# Side-chain swaps in a nanobody against an IPT/TIG domain-containing protein

The target is an IPT/TIG domain-containing protein.

Target sequence: MATPCIKAISPSEGWTTGGATVIIIGDNFFDGLQVIFGTMLVWSELITPHAIRVQTPPRHIPGVVEVTLSYKSKQFCKGTPGRFIYTVKVQAQLF

Starting nanobody, numbered sequentially: QVQLQESGGGLVQPGGSLRLSCAASGSTFSFNVMGWYRQDPGKGRELVALITIERITFYAGSVKGRFTISRDNAKNTVYLEMSSLKPEDTAVYYCNADRQGPSGGAEEFWGQGTQVTVSS

This is the structural model for those sequences.
Amino acid sequence: MATPCIKAISPSEGWTTGGATVIIIGDNFFDGLQVIFGTMLVWSELITPHAIRVQTPPRHIPGVVEVTLSYKSKQFCKGTPGRFIYTVKVQAQLF
Amino acid sequence: QVQLQESGGGLVQPGGSLRLSCAASGSTFSFNVMGWYRQDPGKGRELVALITIERITFYAGSVKGRFTISRDNAKNTVYLEMSSLKPEDTAVYYCNADRQGPSGGAEEFWGQGTQVTVSS
């Protein structure tokens, strides 16, 4: 059986408030494969066996989280997880 | 008010080429993902191509190798170069863009559509 794997995430960063659309890029994706941002399961949409669309969950603090895959309690990509960078929205954008 | 405006559609013979453009106005922020969808009468919209702000691209299987999506982030504009067009590519093509909203959450926008007709 081919194992799902993540090769990249794009865009690779977004605000801590969540709701950024990102694409998980990899191989052997299928319907029902779950995406985990840090410890948070997120709703996902299979686009192709190589691409899953998600919206990022909100997070209390900025920083890097690991992104992994799960199905029926099995976890994938633990050794080679995706990485997503949470940043705080800069208030200077309002000036 | 964010508005997406498509252009470049038209009538073309099989094997021909078209270039679609979609410009976004009314936004000071770039869009995370932009893309193209198409719709046959009586059916739902189907994905044609997506491109992220980092210019990573994805295509529906039916157009891969024939269509190329690109974007100009400074102009908030997305393009679709279509080649080797087939009658089954006939559809209304819609531009789509999304971004992270100012208060969080996702904001999604759609254009009005441009007709592409491929026939002899």

Every structure and outcome here is predicted; none comes from a measurement.

## E54D+Q100D

Should we prioritize E54D+Q100D when choosing binders to make? No, predicted binding falls far below that of the starting design, our first baseline. Binder Glu54 in CDR2 hydrogen-bonds to target Ser10 and Ser12, and binder Gln100 in CDR3 to the backbone of target Trp15 and Gly18. The candidate has no reliable docking position. Aspartate may be too short for either job, and it lacks glutamine's hydrogen-bond donor.

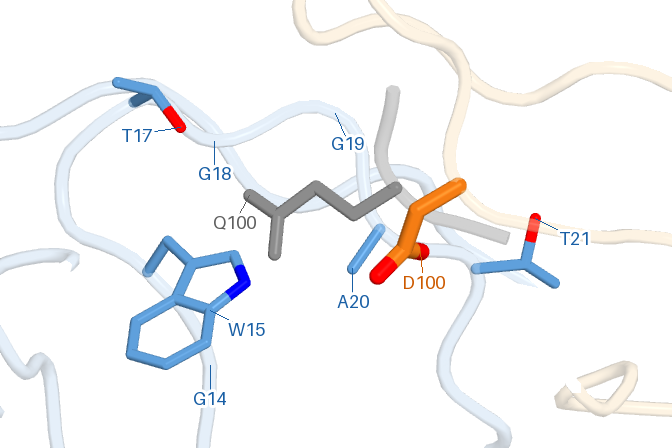
Q100D near target Trp15, Gly18 and Ala20, with the old side chain gray, the new one orange and target residues blue. Throughout, dashed lines are the polar contacts of just the one model drawn; the text counts only contacts that most of the models share.

## N32A+G101Y

What would you anticipate from N32A+G101Y? A steep decline in predicted binding. Binder Asn32 in CDR1 rests against target Pro11, while binder Gly101 in CDR3 grazes target Trp15. Alanine offers less surface and tyrosine adds bulk, but without a trustworthy model of the complex, the cause stays open.

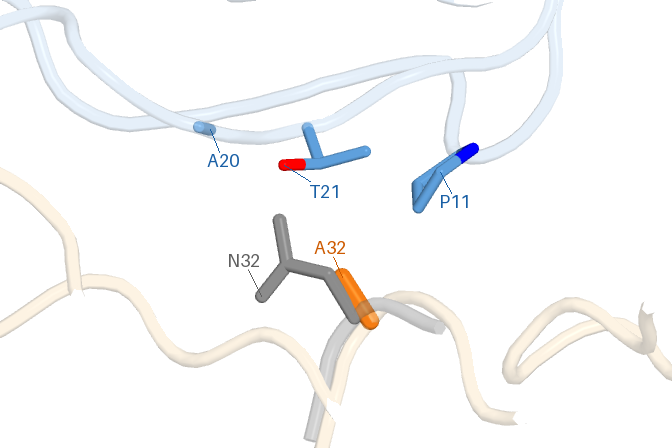
N32A beside target Pro11, Ala20 and Thr21.

## F58Q+Q100N

Would F58Q+Q100N bind more weakly than the baseline, or more strongly? Much more weakly, by prediction. Binder Phe58 in CDR2 covers target Ile23, Ile25 and Ala51; glutamine meets target His50 and Ala51 but leaves both isoleucines. Binder Asn100 keeps only target Ala20, losing both backbone hydrogen bonds, probably because its amide sits one carbon short.

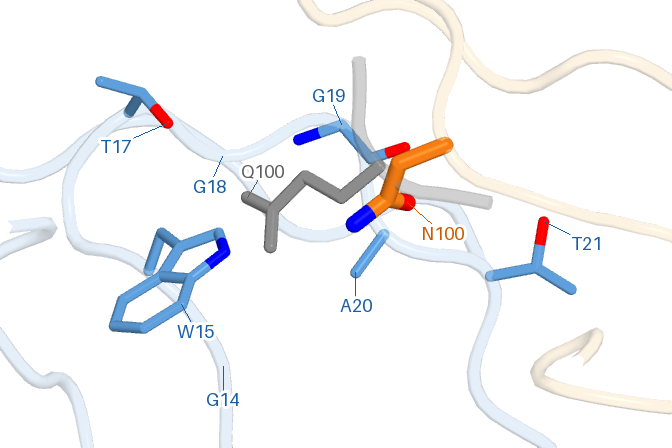
Q100N beside target Trp15, Gly18 and Ala20.

## F58L+G105N

Does F58L+G105N deserve priority? Yes, predicted binding rises, and this becomes the baseline. Binder Leu58 stays hydrophobic, now against target Ile47 and Ala51, while binder Leu50 picks up target Ile23. In CDR3, Asn105 loses glycine's backbone bond to target Gly18, but its neighbours Gly104 and Ala106 bond to the backbone of target Gly19. Either rearrangement could supply the gain.

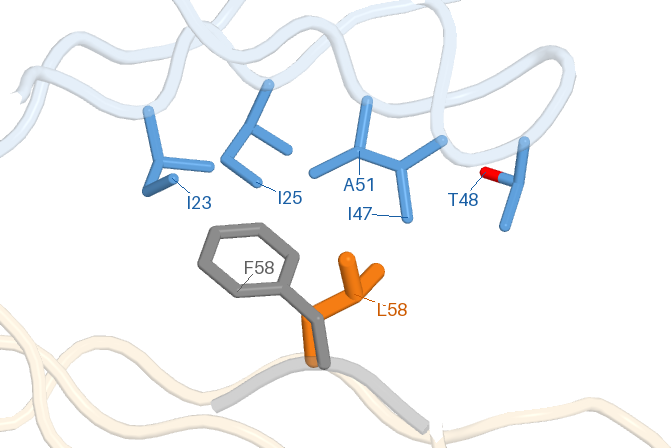
F58L among target Ile23, Ile25, Ile47 and Ala51.

## V33A+L58D+Q100N

If you tried V33A+L58D+Q100N, what would you expect? A large predicted decline, with no dependable placement on the target. Binder Val33 in CDR1 normally touches target Ile23. Trimming it, putting a charge at the hydrophobic site of binder Leu58 and shortening binder Gln100 could each contribute.

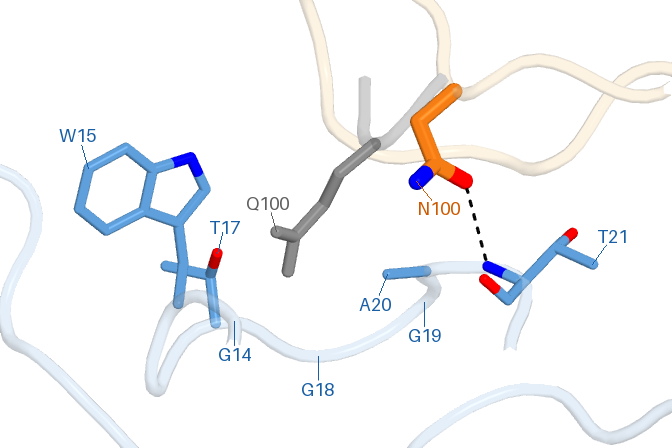
Q100N near target Trp15 and Gly18 through Ala20.

## I53Y+L58P+D98I

Is I53Y+L58P+D98I weaker or stronger? Far weaker in the prediction, which leaves its docking unresolved. In the baseline, binder Ile53 touches target Pro11 and binder Asp98 touches target Thr21. Tyrosine may crowd the first contact, isoleucine removes polarity from the second, and proline may distort the binder's backbone.

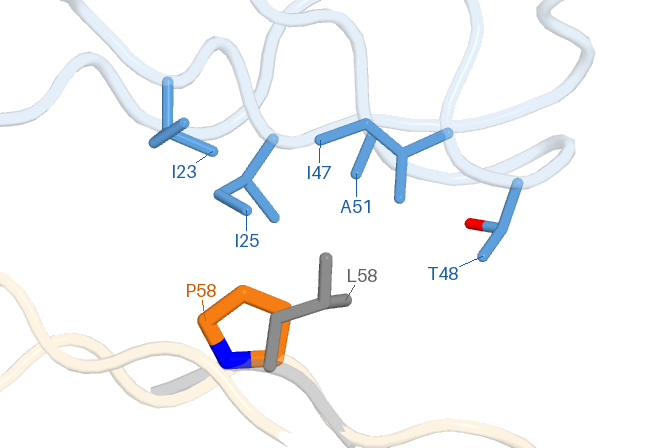
L58P, overlaid on the baseline pose, near target Ile47 and Ala51.

## N105G+E108R

Should N105G+E108R move up our list? Yes, computed binding improves, giving a new baseline. The restored binder Gly105 only brushes target Thr17 through Gly19, and the two neighbouring backbone bonds to target Gly19 disappear. Binder Glu108 has no lasting contact, and its arginine replacement sits near target Arg53, where like charges should repel. These contacts do not explain the gain.

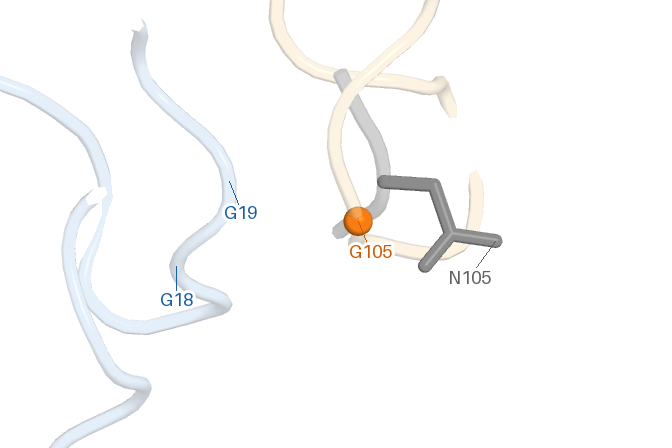
N105G beside target Gly18 and Gly19.

## E54D+Q100D on the current baseline

What do you anticipate from E54D+Q100D in this setting? Again, a sharp predicted decline. Binder Asp54 retains only its contact with target Pro11, and binder Asp100 only target Ala20. Every hydrogen bond these positions make to the target is gone, which suggests that polarity is little use without reach.

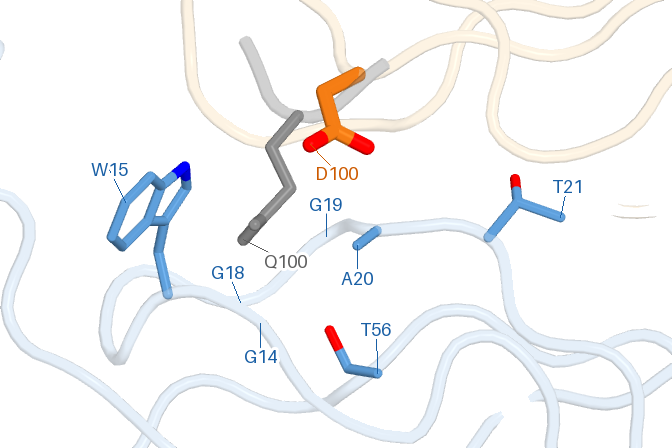
Q100D near target Trp15, Gly18 and Ala20.

## T28I+E54Y

Would T28I+E54Y weaken binding or strengthen it? It is predicted to weaken it greatly. Binder Thr28 merely skims target Leu94, and isoleucine finds no stable partner. Binder Tyr54 keeps target Pro11 and hydrogen-bonds to target Glu13, but gives up the bonds to target Ser10 and Ser12. That trade is the likelier cost.

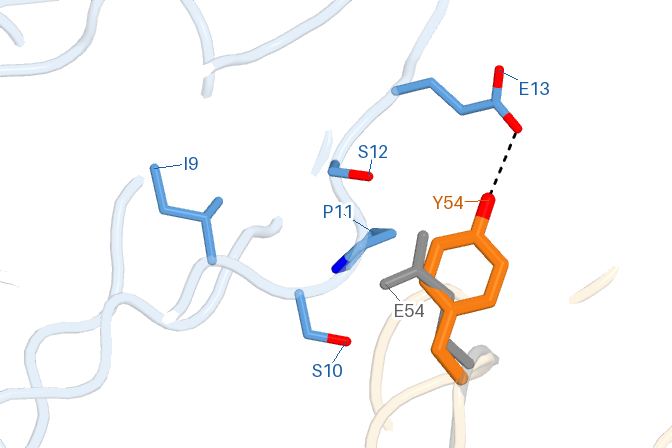
E54Y beside target Ser10, Pro11, Ser12 and Glu13.

## F29S+E54D

Is F29S+E54D one to make first? No, predicted binding drops steeply. Binder Phe29 lies against target Trp15, Lys89 and Leu94, and the small serine holds none of them. Binder Asp54 bonds to target Ser10 but loses Pro11 and Ser12. Both lost aromatic surface and shorter reach may matter.

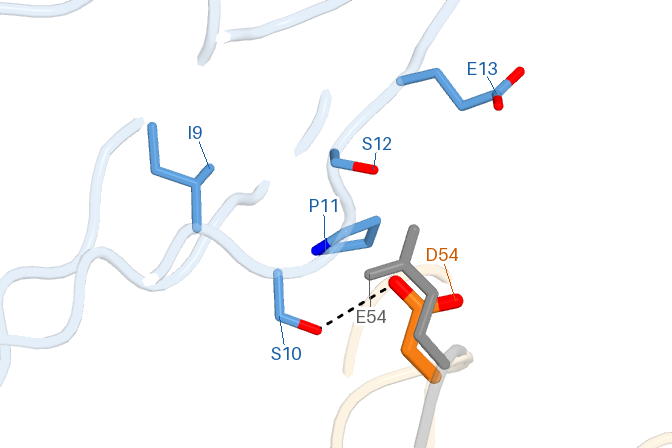
E54D beside target Ser10, Pro11 and Ser12.

## I53Y+E54F

What would follow from I53Y+E54F? A large decline in modelled binding, with no credible bound arrangement. Both binder positions normally touch target Pro11, where two rings may be too bulky. Phenylalanine also cannot replace glutamate's hydrogen bonds to the target serines.

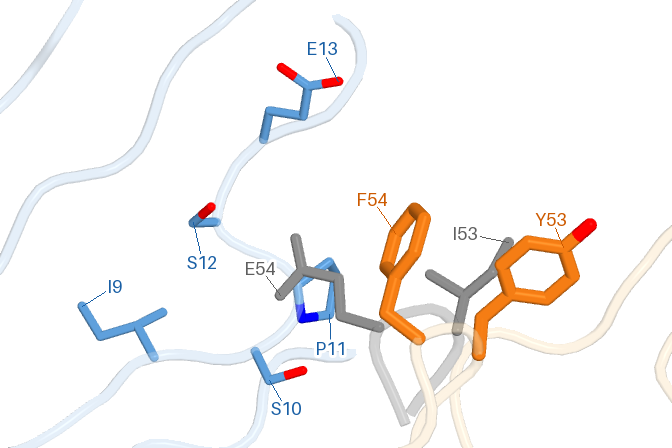
I53Y+E54F near target Ser10, Pro11 and Ser12.

## D98Q+Q100L+R108E

Does D98Q+Q100L+R108E come out weaker or stronger? Much weaker, as computed, and its placement is uncertain. Binder Asp98 hydrogen-bonds to target Thr21 in this baseline, a fit that the longer glutamine may upset. Leucine cannot make the side-chain hydrogen bonds of binder Gln100, and the effect of restoring binder Glu108 cannot be separated out.

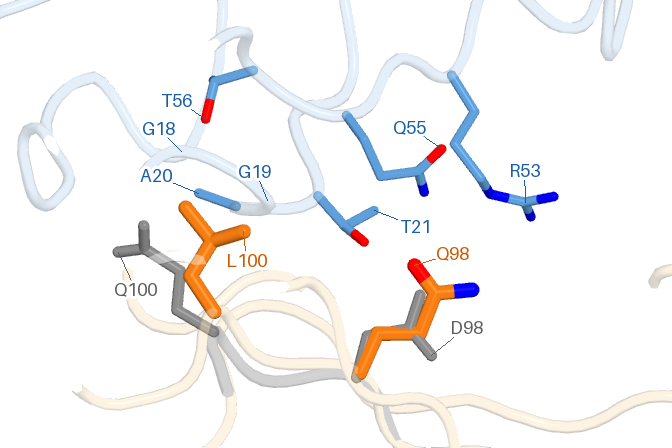
D98Q+Q100L, overlaid on the baseline pose, near target Gly18, Thr21 and Arg53.

## V33I+L58V+G101R

Should we prioritize V33I+L58V+G101R? Yes, predicted binding rises, and all three swaps enter the baseline. Where binder Val33 touches only target Thr21, isoleucine also reaches Pro11 and Ile23, plausibly filling spare room with its extra carbon. Binder Val58 keeps target Ala51 but loses Ile47. Binder Arg101 only grazes target Trp15 and Thr17, yet adjacent Pro102 now lies against that tryptophan and bonds through its backbone to that threonine. Binder Phe29, meanwhile, loses its hold on the tryptophan. No single swap can claim the gain.

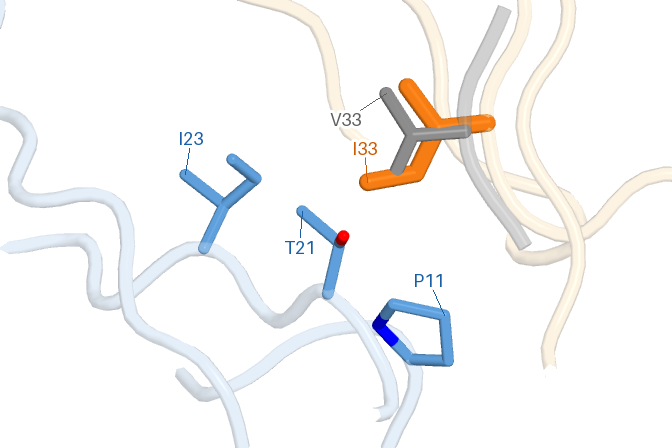
V33I among target Pro11, Thr21 and Ile23.

## V58F+Q100E

What outcome would you expect for V58F+Q100E? A large predicted decline, with the binder docked differently. Binder Phe58 meets target Ile25 and His50 in place of Ala51, and binder Glu100 just brushes target Gly19 and Ala20. Glutamate matches glutamine's length but cannot donate hydrogen bonds to backbone carbonyls, so length alone seems insufficient.

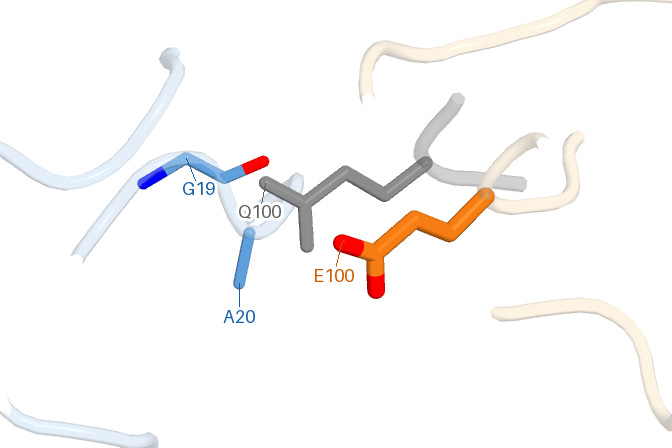
Q100E near target Gly19 and Ala20, with the baseline binder overlaid on the new pose.

## V58S+P102R

Would V58S+P102R bind less tightly or more? Far less, by prediction, and no convincing complex emerges. Serine removes hydrophobic surface facing target Ala51. Arginine replaces a rigid binder proline that rests on target Trp15 and Lys89, perhaps loosening the loop and repelling the lysine.

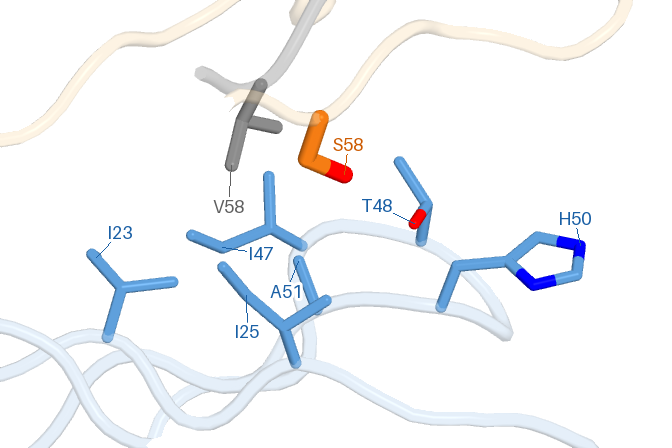
V58S near target Ile23, Ile47 and Ala51.

## T52F+R101F

Does T52F+R101F merit priority? No, computed binding falls sharply, and the docking is unreliable. Binder Thr52 hydrogen-bonds to target Ser10 and nestles against Pro11; phenylalanine lacks the hydroxyl and may not fit. Binder Arg101 makes only light contact, though its replacement could also contribute.

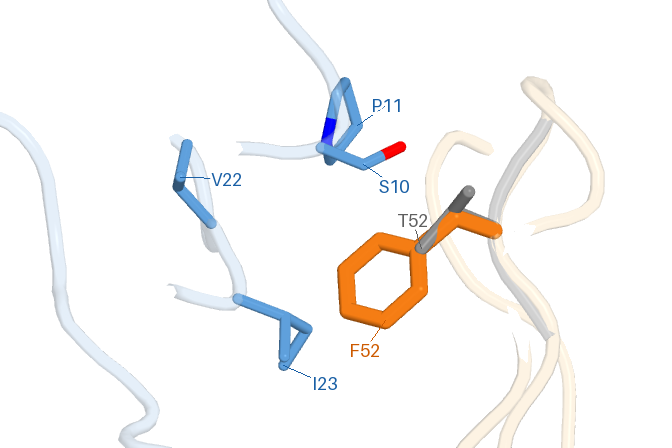
T52F, overlaid on the baseline pose, near target Ser10, Pro11 and Ile23.

## What this target wants

The best design is the V33I+L58V+G101R candidate. It differs from the start by V33I+F58V+G101R+E108R and is predicted to bind far better, through a confidently modelled interface.

Final sequence: QVQLQESGGGLVQPGGSLRLSCAASGSTFSFNIMGWYRQDPGKGRELVALITIERITVYAGSVKGRFTISRDNAKNTVYLEMSSLKPEDTAVYYCNADRQRPSGGAERFWGQGTQVTVSS

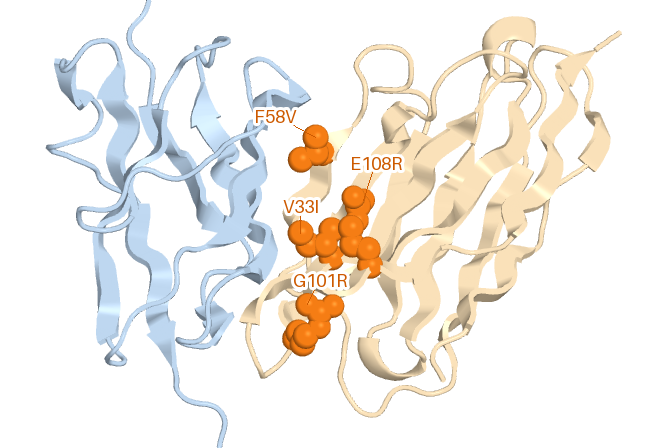
The final complex, with the target pale blue, the binder pale orange and side chains that differ from the start as orange spheres.

The predictions favor two polar anchors on the binder: Glu54, supported by the small Thr52, at the target's Ser10 to Ser12 stretch, and Gln100, whose long neutral amide reaches the backbone of target Trp15 and Gly18. Every candidate that alters either anchor fares much worse, though always with other swaps alongside. Binder Tyr37 and Asp98 add hydrogen bonds to target Arg53 and Thr21, respectively.

Around these, the predictions favor moderate aliphatic side chains at binder positions 33, 50, 53, 56 and 58, covering target Pro11, Ile23, Ile25 and Ala51, with binder Pro102 against target Trp15. They argue against shortening either anchor, an acid at binder position 100, aromatic rings at 52 through 54, and polar residues or proline at 58.